Reading a nanobody interface on sulfite reductase

The surface this nanobody covers lies on a sulfite reductase from an unclassified Thermopetrobacter, whose sequence here may represent a single domain. It combines parts of two helices, one near the N-terminus, with neighbouring loops rich in prolines and acidic residues. Every structure and binding effect described here comes from computation, with nothing measured.

Target sequence: MPTTIQHIIHPGATSDTPEFPDAPPEWSPAMAVERAKELGIEMTDEIREVIRVLQGAYRDEPEPPLRRLHDALEGRFAKQGGVKHLYAVFGRGPITAGCYLAGLQPPAGAVDQGFGSVA

Starting nanobody: QVQLQESGGGLVQPGGSLRLSCAASGSTSGYIIRGWYRQAPGKQREPVAISLNSGTTAYAEPVKGRFTISRDNAQNKVYLQMNSLKPEDTAVYYCWLRGRTPRIQSWGQGTQVTVSS

In silico complex, binder last:
């Protein structure tokens, strides 16, 4: 990866194919693919759209509450069945897993302090 | 929002050194990049050095090997050690914090660095 300051802080702005305009610093689509493989999740166009929605929510505020992320996903995927559909697609809590793929810190209420995600 | 105050600027001879400091007051929890920009007279403000929470650092080409960014997270401070200074380094230097997106950023007021014999 090129290591100029601009490439590090604005990866979405320096891409020839700006699929992820709101990508956080140091994030790349290759990172998301590797993380999906780690979690046993197939990287589909639908998963990429989840990443874009989550990255967009973090563009608008630095620490979006769980409700904001839930509502953003529910709205975007309403025709497919909303967040319930995404649970099936991810095989686990889609907000925590989606944030992991997207290079984002999930909100505290999304993560069970045990060994699983509750959202 | 966070308030940033730079210090350590001044007049120095070519080949000299300066250490800039930036103190942050207020919460920095939404910020993941600390850095320095500079603006010379008649030029655009340009990045000089960054330090990310991940430990990644990066420098603009004209300052590589001469400038070092460091941080003290416990005291909410960021430093820029500037060695082997050249007249071309003359500029106002700005402390800068950035969140995950460009909408989330904060700037200091700047400190003047003048390199002249």
């Amino acid at each position: 990866m090129p290591t100029t300051i601009q490439h590090i802080i604005h990866p979405g702005a320096t891409s020839d194919t700006p699929e992820f305009p709101d990508a956080p610093p140091e994030w790349s689509p290759a990172m998301a693919v590797e993380r999906a493989k780690e979690l046993g999740i197939e990287m589909t166009d639908e998963i990429r759209e989840v990443i874009r929605v989550l990255q967009g929510a973090y563009r608008d505020e630095p620490e979006p509450p769980l409700r904001r992320l839930h509502d953003a996903l529910e709205g975007r995927f309403a025709k497919q069945g909303g967040v319930k559909h995404l649970y099936a697609v991810f095989g686990r809590g889609p907000i925590t897993a989606g944030c992991y793929l997207a290079g984002l810190q999930p909100p505290a209420g999304a993560v069970d302090q045990g060994f699983g995600s509750v959202a | 929002q966070v308030q940033l105050q730079e210090s350590g600027g001044g007049l120095v001879q070519p080949g000299g050194s300066l250490r800039l400091s930036c103190a942050a007051s207020g919460s920095t929890s939404g910020y993941i990049i600390r850095g320095w920009y500079r603006q010379a007279p008649g030029k655009q403000r340009e990045p000089v050095a960054i330090s990310l929470n991940s430990g990644t650092t990066a420098y603009a080409e004209p300052v590589k090997g001469r400038f070092t960014i460091s941080r003290d997270n416990a005291q909410n401070k960021v430093y820029l050690q500037m060695n082997s200074l050249k007249p071309e380094d003359t500029a106002v230097y700005y402390c800068w914090l950035r969140g995950r997106t460009p909408r989330i950023q904060s700037w200091g007021q700047g400190t003047q660095v003048t390199v002249s014999s």

Residues are numbered sequentially along each chain, without an antibody numbering scheme. Each step alters the current lead, the best design so far, and is compared with it.

Q: What does valine in place of the binder's Ile32, in CDR1, do?

A: It is predicted to strengthen binding. The starting design has no reliable modelled placement, whereas Val32 now rests against the target's Pro25. A compact hydrophobic side chain suits a proline ring, but with no earlier pose to compare, the cause is uncertain. This design becomes the current lead.

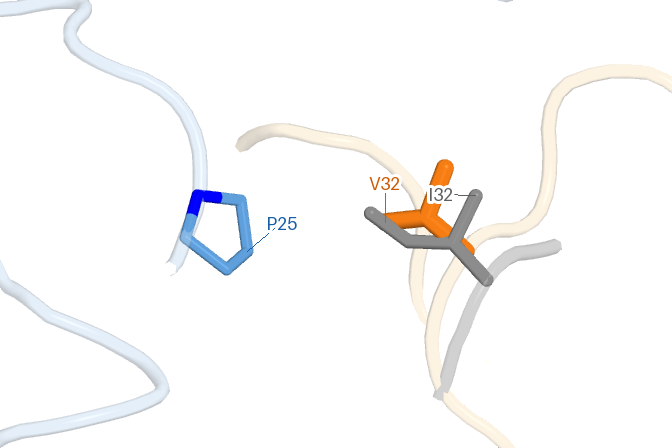
Valine in place of Ile32 near Pro25, with the old side chain gray, the new one orange and the target's residues blue. Here and below, any dashes link polar atoms that lie close in one sampled model; the description keeps to bonds found in a majority of the models.

Q: What about tyrosine in place of Arg100, in the binder's CDR3?

A: Predicted binding is much stronger, and the substitution is kept. Arginine lies against the target's Pro24 and Tyr58 and hydrogen-bonds to the Pro62 backbone. Tyrosine keeps that packing, adds the target's Leu104 and bonds to the Gln105 backbone instead. An aromatic ring with a polar tip seems well matched to this largely hydrophobic patch.

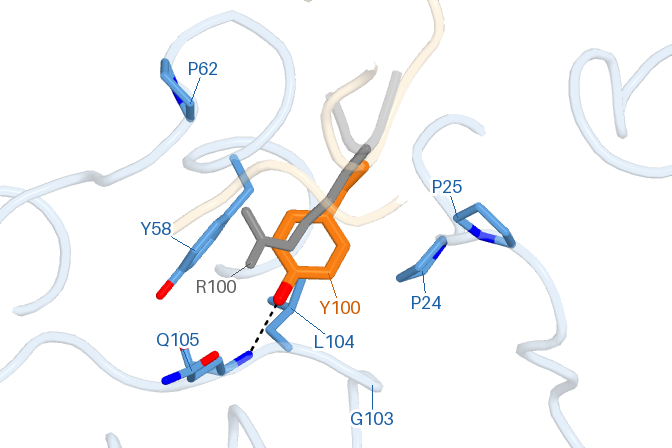
Tyrosine in place of Arg100, with the target's Pro24, Tyr58, Pro62, Leu104 and Gln105.

Q: How does phenylalanine in place of the binder's Tyr100 fare?

A: Predicted affinity decreases sharply, so tyrosine stays. The ring still meets the target's Pro24, Tyr58 and Leu104 and touches Gln105, but cannot hydrogen-bond to it. The binder's Ile104 also loses the target's Arg59. The hydroxyl appears to matter, perhaps by positioning the loop.

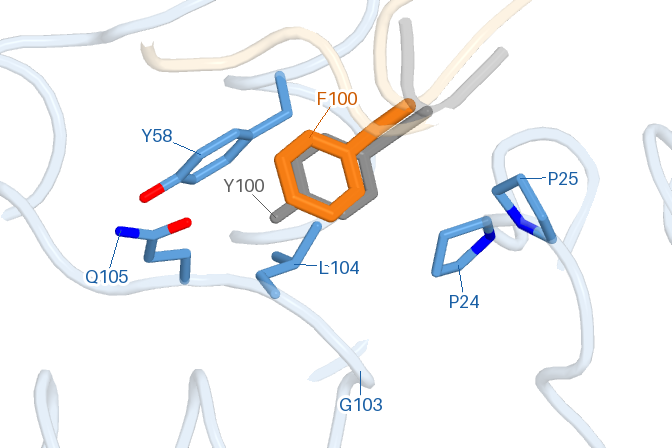
Phenylalanine in place of Tyr100, with the target's Pro24, Tyr58, Leu104 and Gln105.

Q: And isoleucine in place of Tyr100?

A: This design is predicted to bind far worse and is dropped. Isoleucine reaches the target's Pro24, Tyr58 and Leu104 but makes no bond to Gln105. Hydrophobic contact alone seems insufficient here.

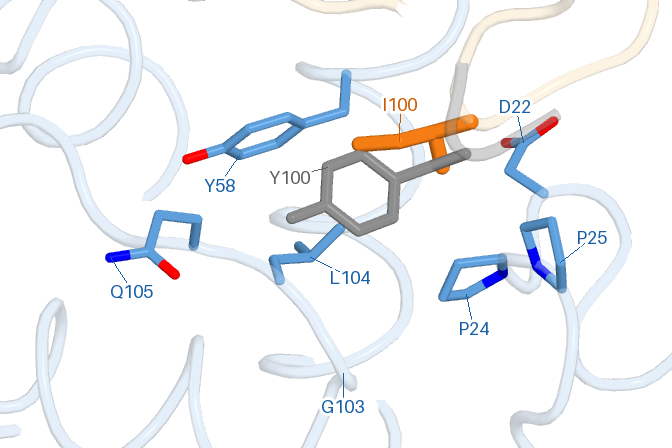
Isoleucine in place of Tyr100, with the target's Pro24, Tyr58, Leu104 and Gln105.

Q: What follows from phenylalanine in place of Leu52, in the binder's CDR2?

A: Predicted binding is about the same, and leucine stays. Both side chains contact the target's Ile8 and Glu26. The ring adds Pro25, while the binder's Ser29 loses Glu63, with no evident net benefit.

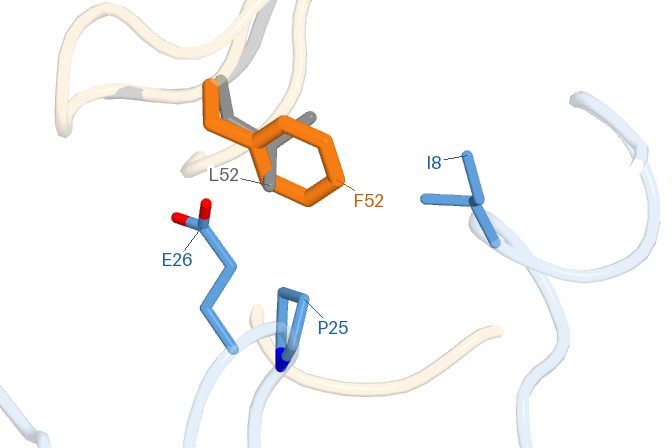
Phenylalanine in place of Leu52, with the target's Ile8, Pro25 and Glu26.

Q: Suppose CDR3 takes tryptophan in place of Arg98 and phenylalanine in place of Tyr100?

A: The pair is predicted to weaken binding greatly and is discarded. No dependable pose remains. In the current lead, Arg98 lies along the target's Ile9 and hydrogen-bonds to its backbone, while Tyr100 bonds to Gln105. Phenylalanine is already costly alone, so tryptophan's share is unknown.

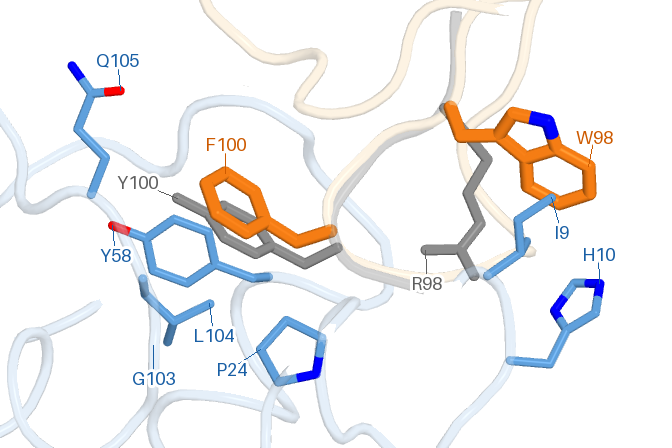
Tryptophan in place of Arg98 and phenylalanine in place of Tyr100, with the target's Ile9, Pro24, Tyr58 and Gln105.

Q: What happens with serine in place of the binder's Tyr59, in CDR2, and lysine in place of Arg98?

A: Predicted binding is much weaker, and neither is kept. Serine, like tyrosine, only grazes the target's Ile5, and lysine preserves arginine's contacts with Ile9. At the target's Glu63, a backbone hydrogen bond from the binder's Gly30 replaces contact from Ser29. These small shifts do not explain the loss.

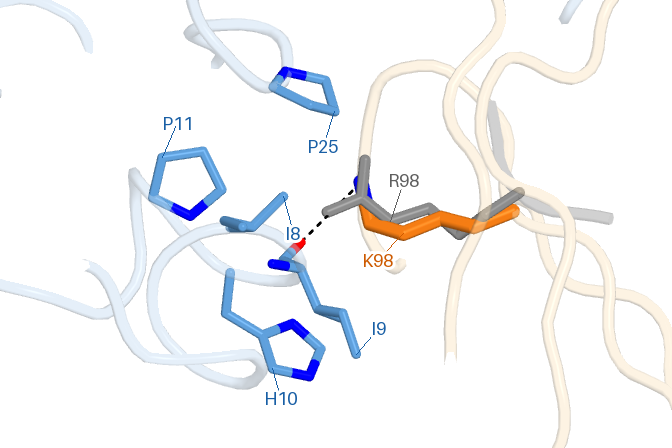
Lysine in place of Arg98, with the target's Ile9, His10 and Pro25.

Q: What is the effect of valine in place of Ile33, in the binder's CDR1?

A: Predicted affinity hardly moves, and the current lead stands. Valine keeps the target's Pro25 and adds Ile9, while the binder's Thr56 reaches Glu26 and Arg98 bonds to His10. Either branched side chain seems acceptable.

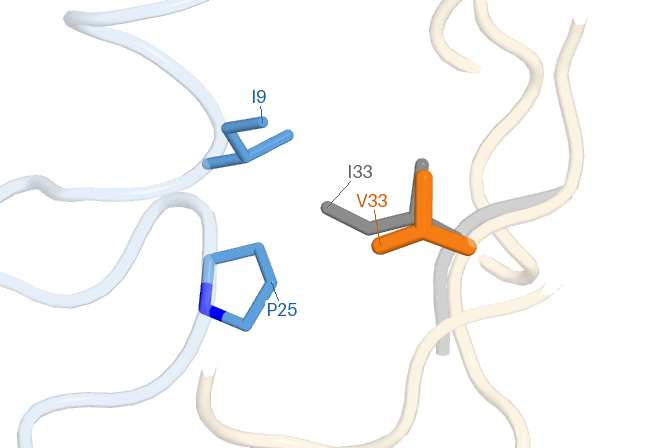
Valine in place of Ile33, with the target's Ile9 and Pro25.

Q: How does aspartate in place of the binder's Ile104, in CDR3, work out?

A: It is predicted to bind much worse and is set aside. Isoleucine spans the target's Arg59, Asp60, Glu61 and Pro62, while aspartate retains only Pro62. The binder's Thr101 loses its hold on Asp22 and its bond to the Arg59 backbone, though Arg103 gains such a bond. The acidic target loop probably repels the added negative charge.

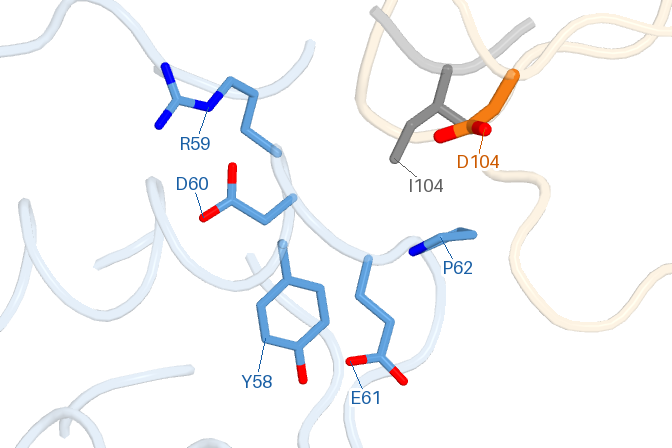
Aspartate in place of Ile104, with the target's Arg59, Asp60, Glu61 and Pro62.

Q: What about aspartate in place of the binder's Gly30, in CDR1?

A: Predicted affinity decreases steeply, so glycine stays. Glycine just brushes the target's Pro62, and with aspartate the nanobody cannot be placed reliably. Repulsion from nearby Glu63 or lost backbone freedom could be responsible.

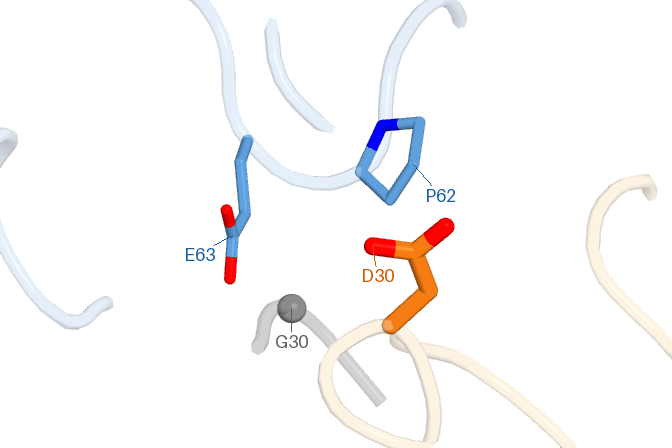
Aspartate in place of Gly30, with the target's Pro62 and Glu63.

Q: What does valine in place of Thr101, in the binder's CDR3, do?

A: It is predicted to weaken binding and is not kept. Valine retains the target's Asp22 and Arg59 and adds Tyr58, but lacks threonine's hydrogen bond to the Arg59 backbone. The binder's Ser29 also loses Glu63. A polar link here seems worth more than extra packing.

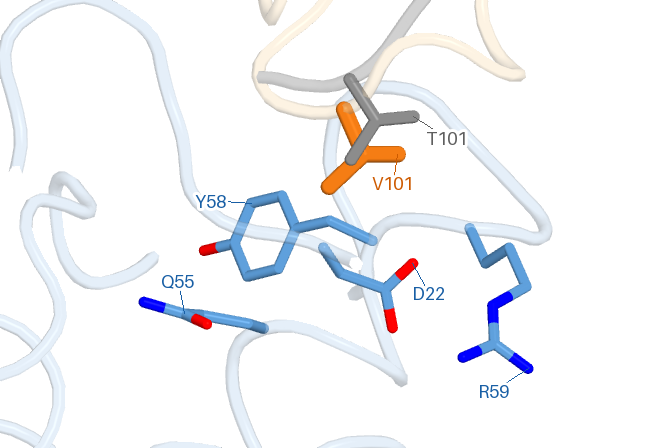
Valine in place of Thr101, with the target's Asp22, Tyr58 and Arg59.

Q: How does tyrosine in place of the binder's Ile50, in CDR2, compare?

A: Predicted binding is essentially unchanged, and isoleucine stays. Isoleucine meets the target's Ile5, Ile8 and Ile9. Tyrosine gives up Ile8, and the binder's Trp96 loses Ile9. This hydrophobic helix face apparently tolerates different shapes.

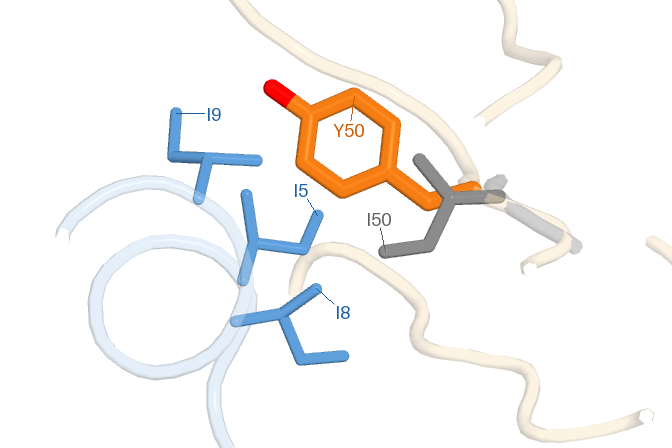
Tyrosine in place of Ile50, with the target's Ile5, Ile8 and Ile9.

Q: Suppose the binder takes glycine in place of Thr101 and serine in place of Ile104?

A: Predicted affinity increases, and this becomes the current lead. Gly101 trades threonine's contacts for a backbone-to-backbone hydrogen bond with the target's Tyr58. Ser104 makes a similar bond with Arg59 while still touching Asp60, Glu61 and Pro62. The binder's Pro102 gains Asp22 and Arg98 gains Pro25. Tyr100 now rests on Gln105 without bonding to it, so that bond is not indispensable. Smaller residues may let the backbones approach, though neither substitution can be credited alone.

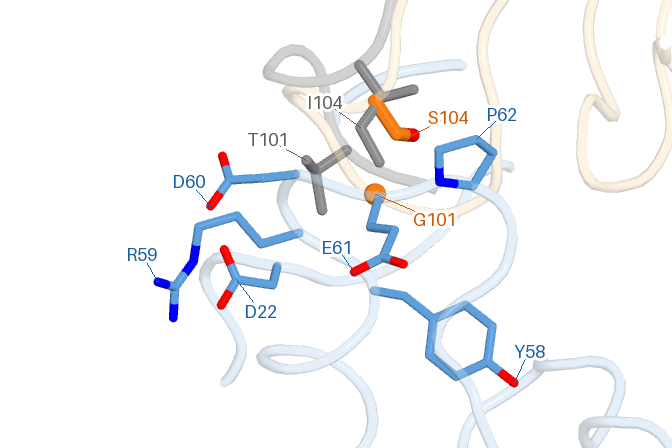
Glycine in place of Thr101 and serine in place of Ile104, with the target's Asp22 and Tyr58 through Pro62.

Q: What comes of alanine in place of the binder's Ser54, in CDR2, with isoleucine in place of Tyr100?

A: Predicted binding is far weaker, and both are dropped. Alanine still bonds to the target's Glu26, through its backbone. Isoleucine keeps Pro24 and Tyr58 but exchanges Leu104 and Gln105 for Arg59. The binder's Gly101 loses its bond to Tyr58, and new CDR1 bonds to Glu63 do not compensate. Isoleucine's earlier result makes it the likelier cause.

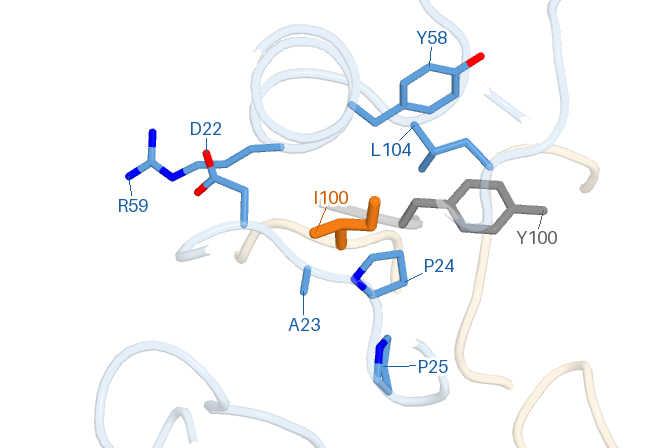
Isoleucine in place of Tyr100, with the target's Pro24, Tyr58, Arg59 and Leu104.

Q: What about isoleucine in place of the binder's Val32 and glycine in place of Ser104?

A: The design is predicted to bind worse, and the current lead stands. Isoleucine touches the target's Pro25 more fully than valine now does, but glycine loses the backbone bond to Arg59 and only skims that loop. The binder's Pro102 leaves Asp22, while Tyr100 regains its Gln105 bond. A looser CDR3 is a plausible cause, although isoleucine may contribute.

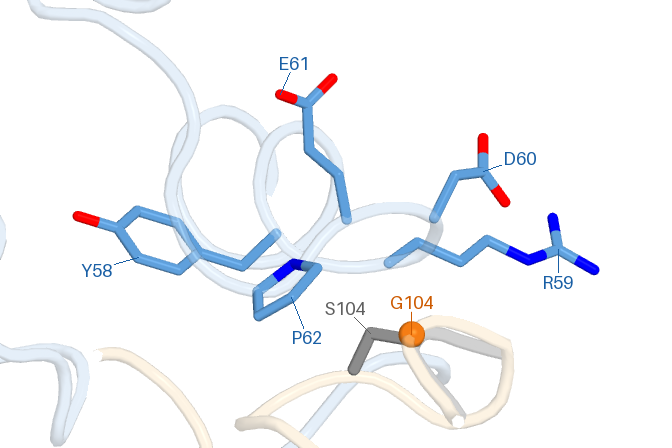
Glycine in place of Ser104, with the target's Arg59, Asp60, Glu61 and Pro62.

Q: How does the binder fare with phenylalanine in place of Tyr59 and tyrosine in place of Gly99, in CDR3?

A: The pair is predicted to weaken binding markedly and is discarded. Position 59 remains at the fringe of the target's Ile5. Gly99 lightly touches Pro25, whereas tyrosine lies on Pro62 and Glu63, and the binder's Tyr31 loses Pro62. The new ring may displace Tyr31, but its effect is not isolated.

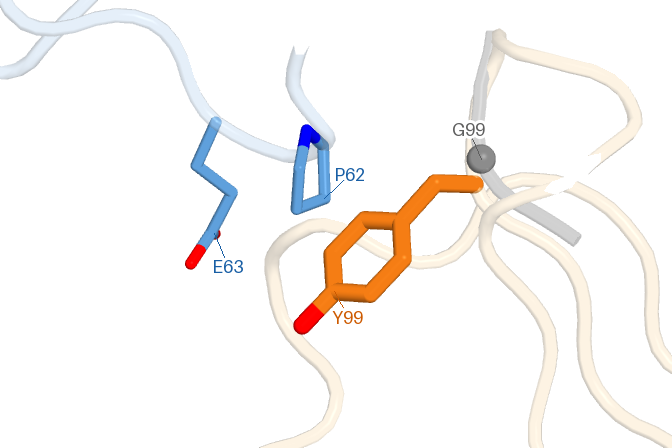
Tyrosine in place of Gly99, with the target's Pro62 and Glu63.

Q: What does glycine in place of the binder's Ala58, in CDR2, do?

A: Predicted affinity stays about level, and alanine remains. It makes only glancing contact with the target's Ile5 and Ile8, and glycine with Ile5 alone. The methyl group seems to contribute little.

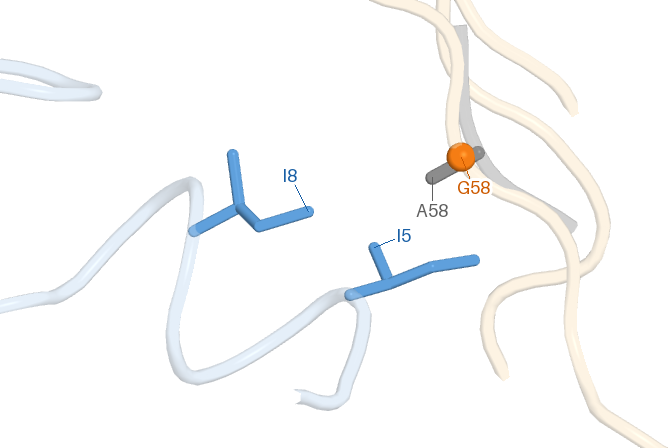
Glycine in place of Ala58, with the target's Ile5 and Ile8.

Q: And valine in place of Ser29, in the binder's CDR1?

A: It is predicted to bind about as well, and serine stays. Nonpolar contact replaces a hydrogen bond to the target's Glu63, suggesting that this bond is dispensable.

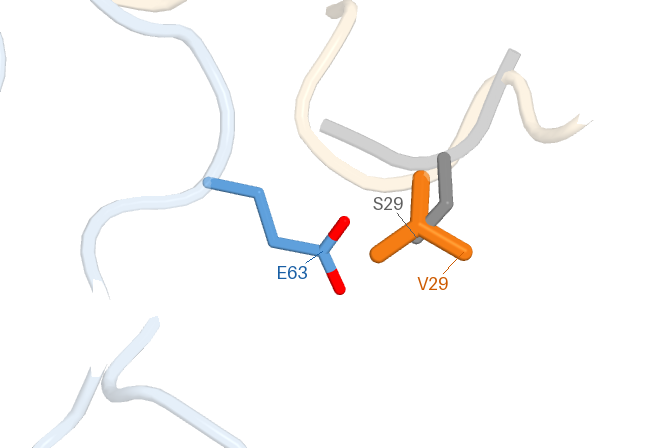
Valine in place of Ser29, with the target's Glu63.

Q: What happens with tryptophan in place of the binder's Leu52?

A: Predicted binding is much weaker, so leucine stays. Tryptophan still meets the target's Ile8 and Glu26, and the binder's Ile50 gains Ile9, but Ser54 and Thr56 lose their hydrogen bonds to Glu26. Since phenylalanine is tolerated, the larger indole probably exceeds the available room.

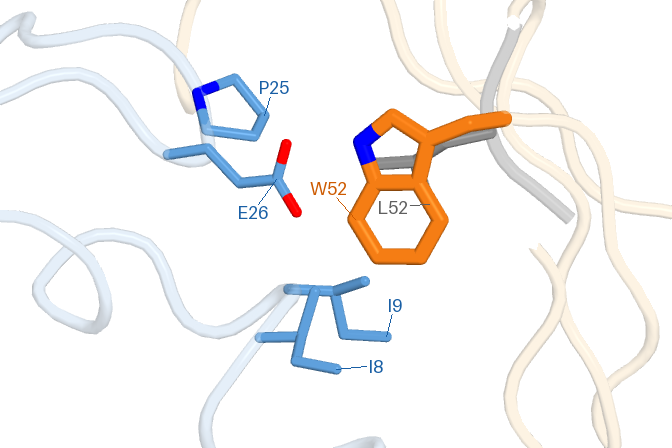
Tryptophan in place of Leu52, with the target's Ile8, Pro25 and Glu26.

The best design overall carries Val32, Tyr100, Gly101 and Ser104. It has a confidently modelled interface and is predicted to bind far better than the start.

Final nanobody: QVQLQESGGGLVQPGGSLRLSCAASGSTSGYVIRGWYRQAPGKQREPVAISLNSGTTAYAEPVKGRFTISRDNAQNKVYLQMNSLKPEDTAVYYCWLRGYGPRSQSWGQGTQVTVSS

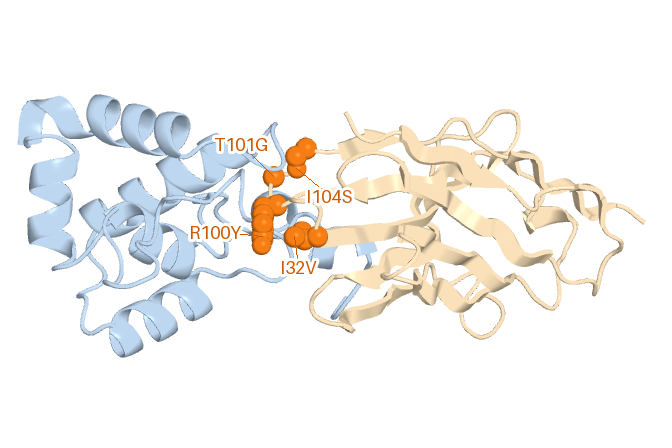
The final complex, with the target pale blue, the binder pale orange and the side chains that differ from the start as orange spheres.

For this target, the predictions favor an interface centred on CDR3. Binder position 100 does best with tyrosine, set against the target's Pro24, Tyr58, Leu104 and Gln105. Glycine at 101 together with serine at 104 pairs the binder's backbone with the target's Tyr58 and Arg59. The binder's Arg103 forms a salt bridge with Asp60, and Arg98 bonds to Ile9 and His10, though neither is tested alone.

The target's Ile5, Ile8, Ile9 and Pro25 are covered by hydrophobic binder residues, including Ile33, Pro47, Ile50, Leu52 and Trp96, with valine favored at 32. Small hydroxyl side chains at binder positions 54 and 56 engage Glu26.

The predictions argue against aspartate at binder positions 30 and 104, near the target's acidic loop, and against phenylalanine or isoleucine at 100, valine at 101 and tryptophan at 52. Less certainly, they also discourage bulk at 99.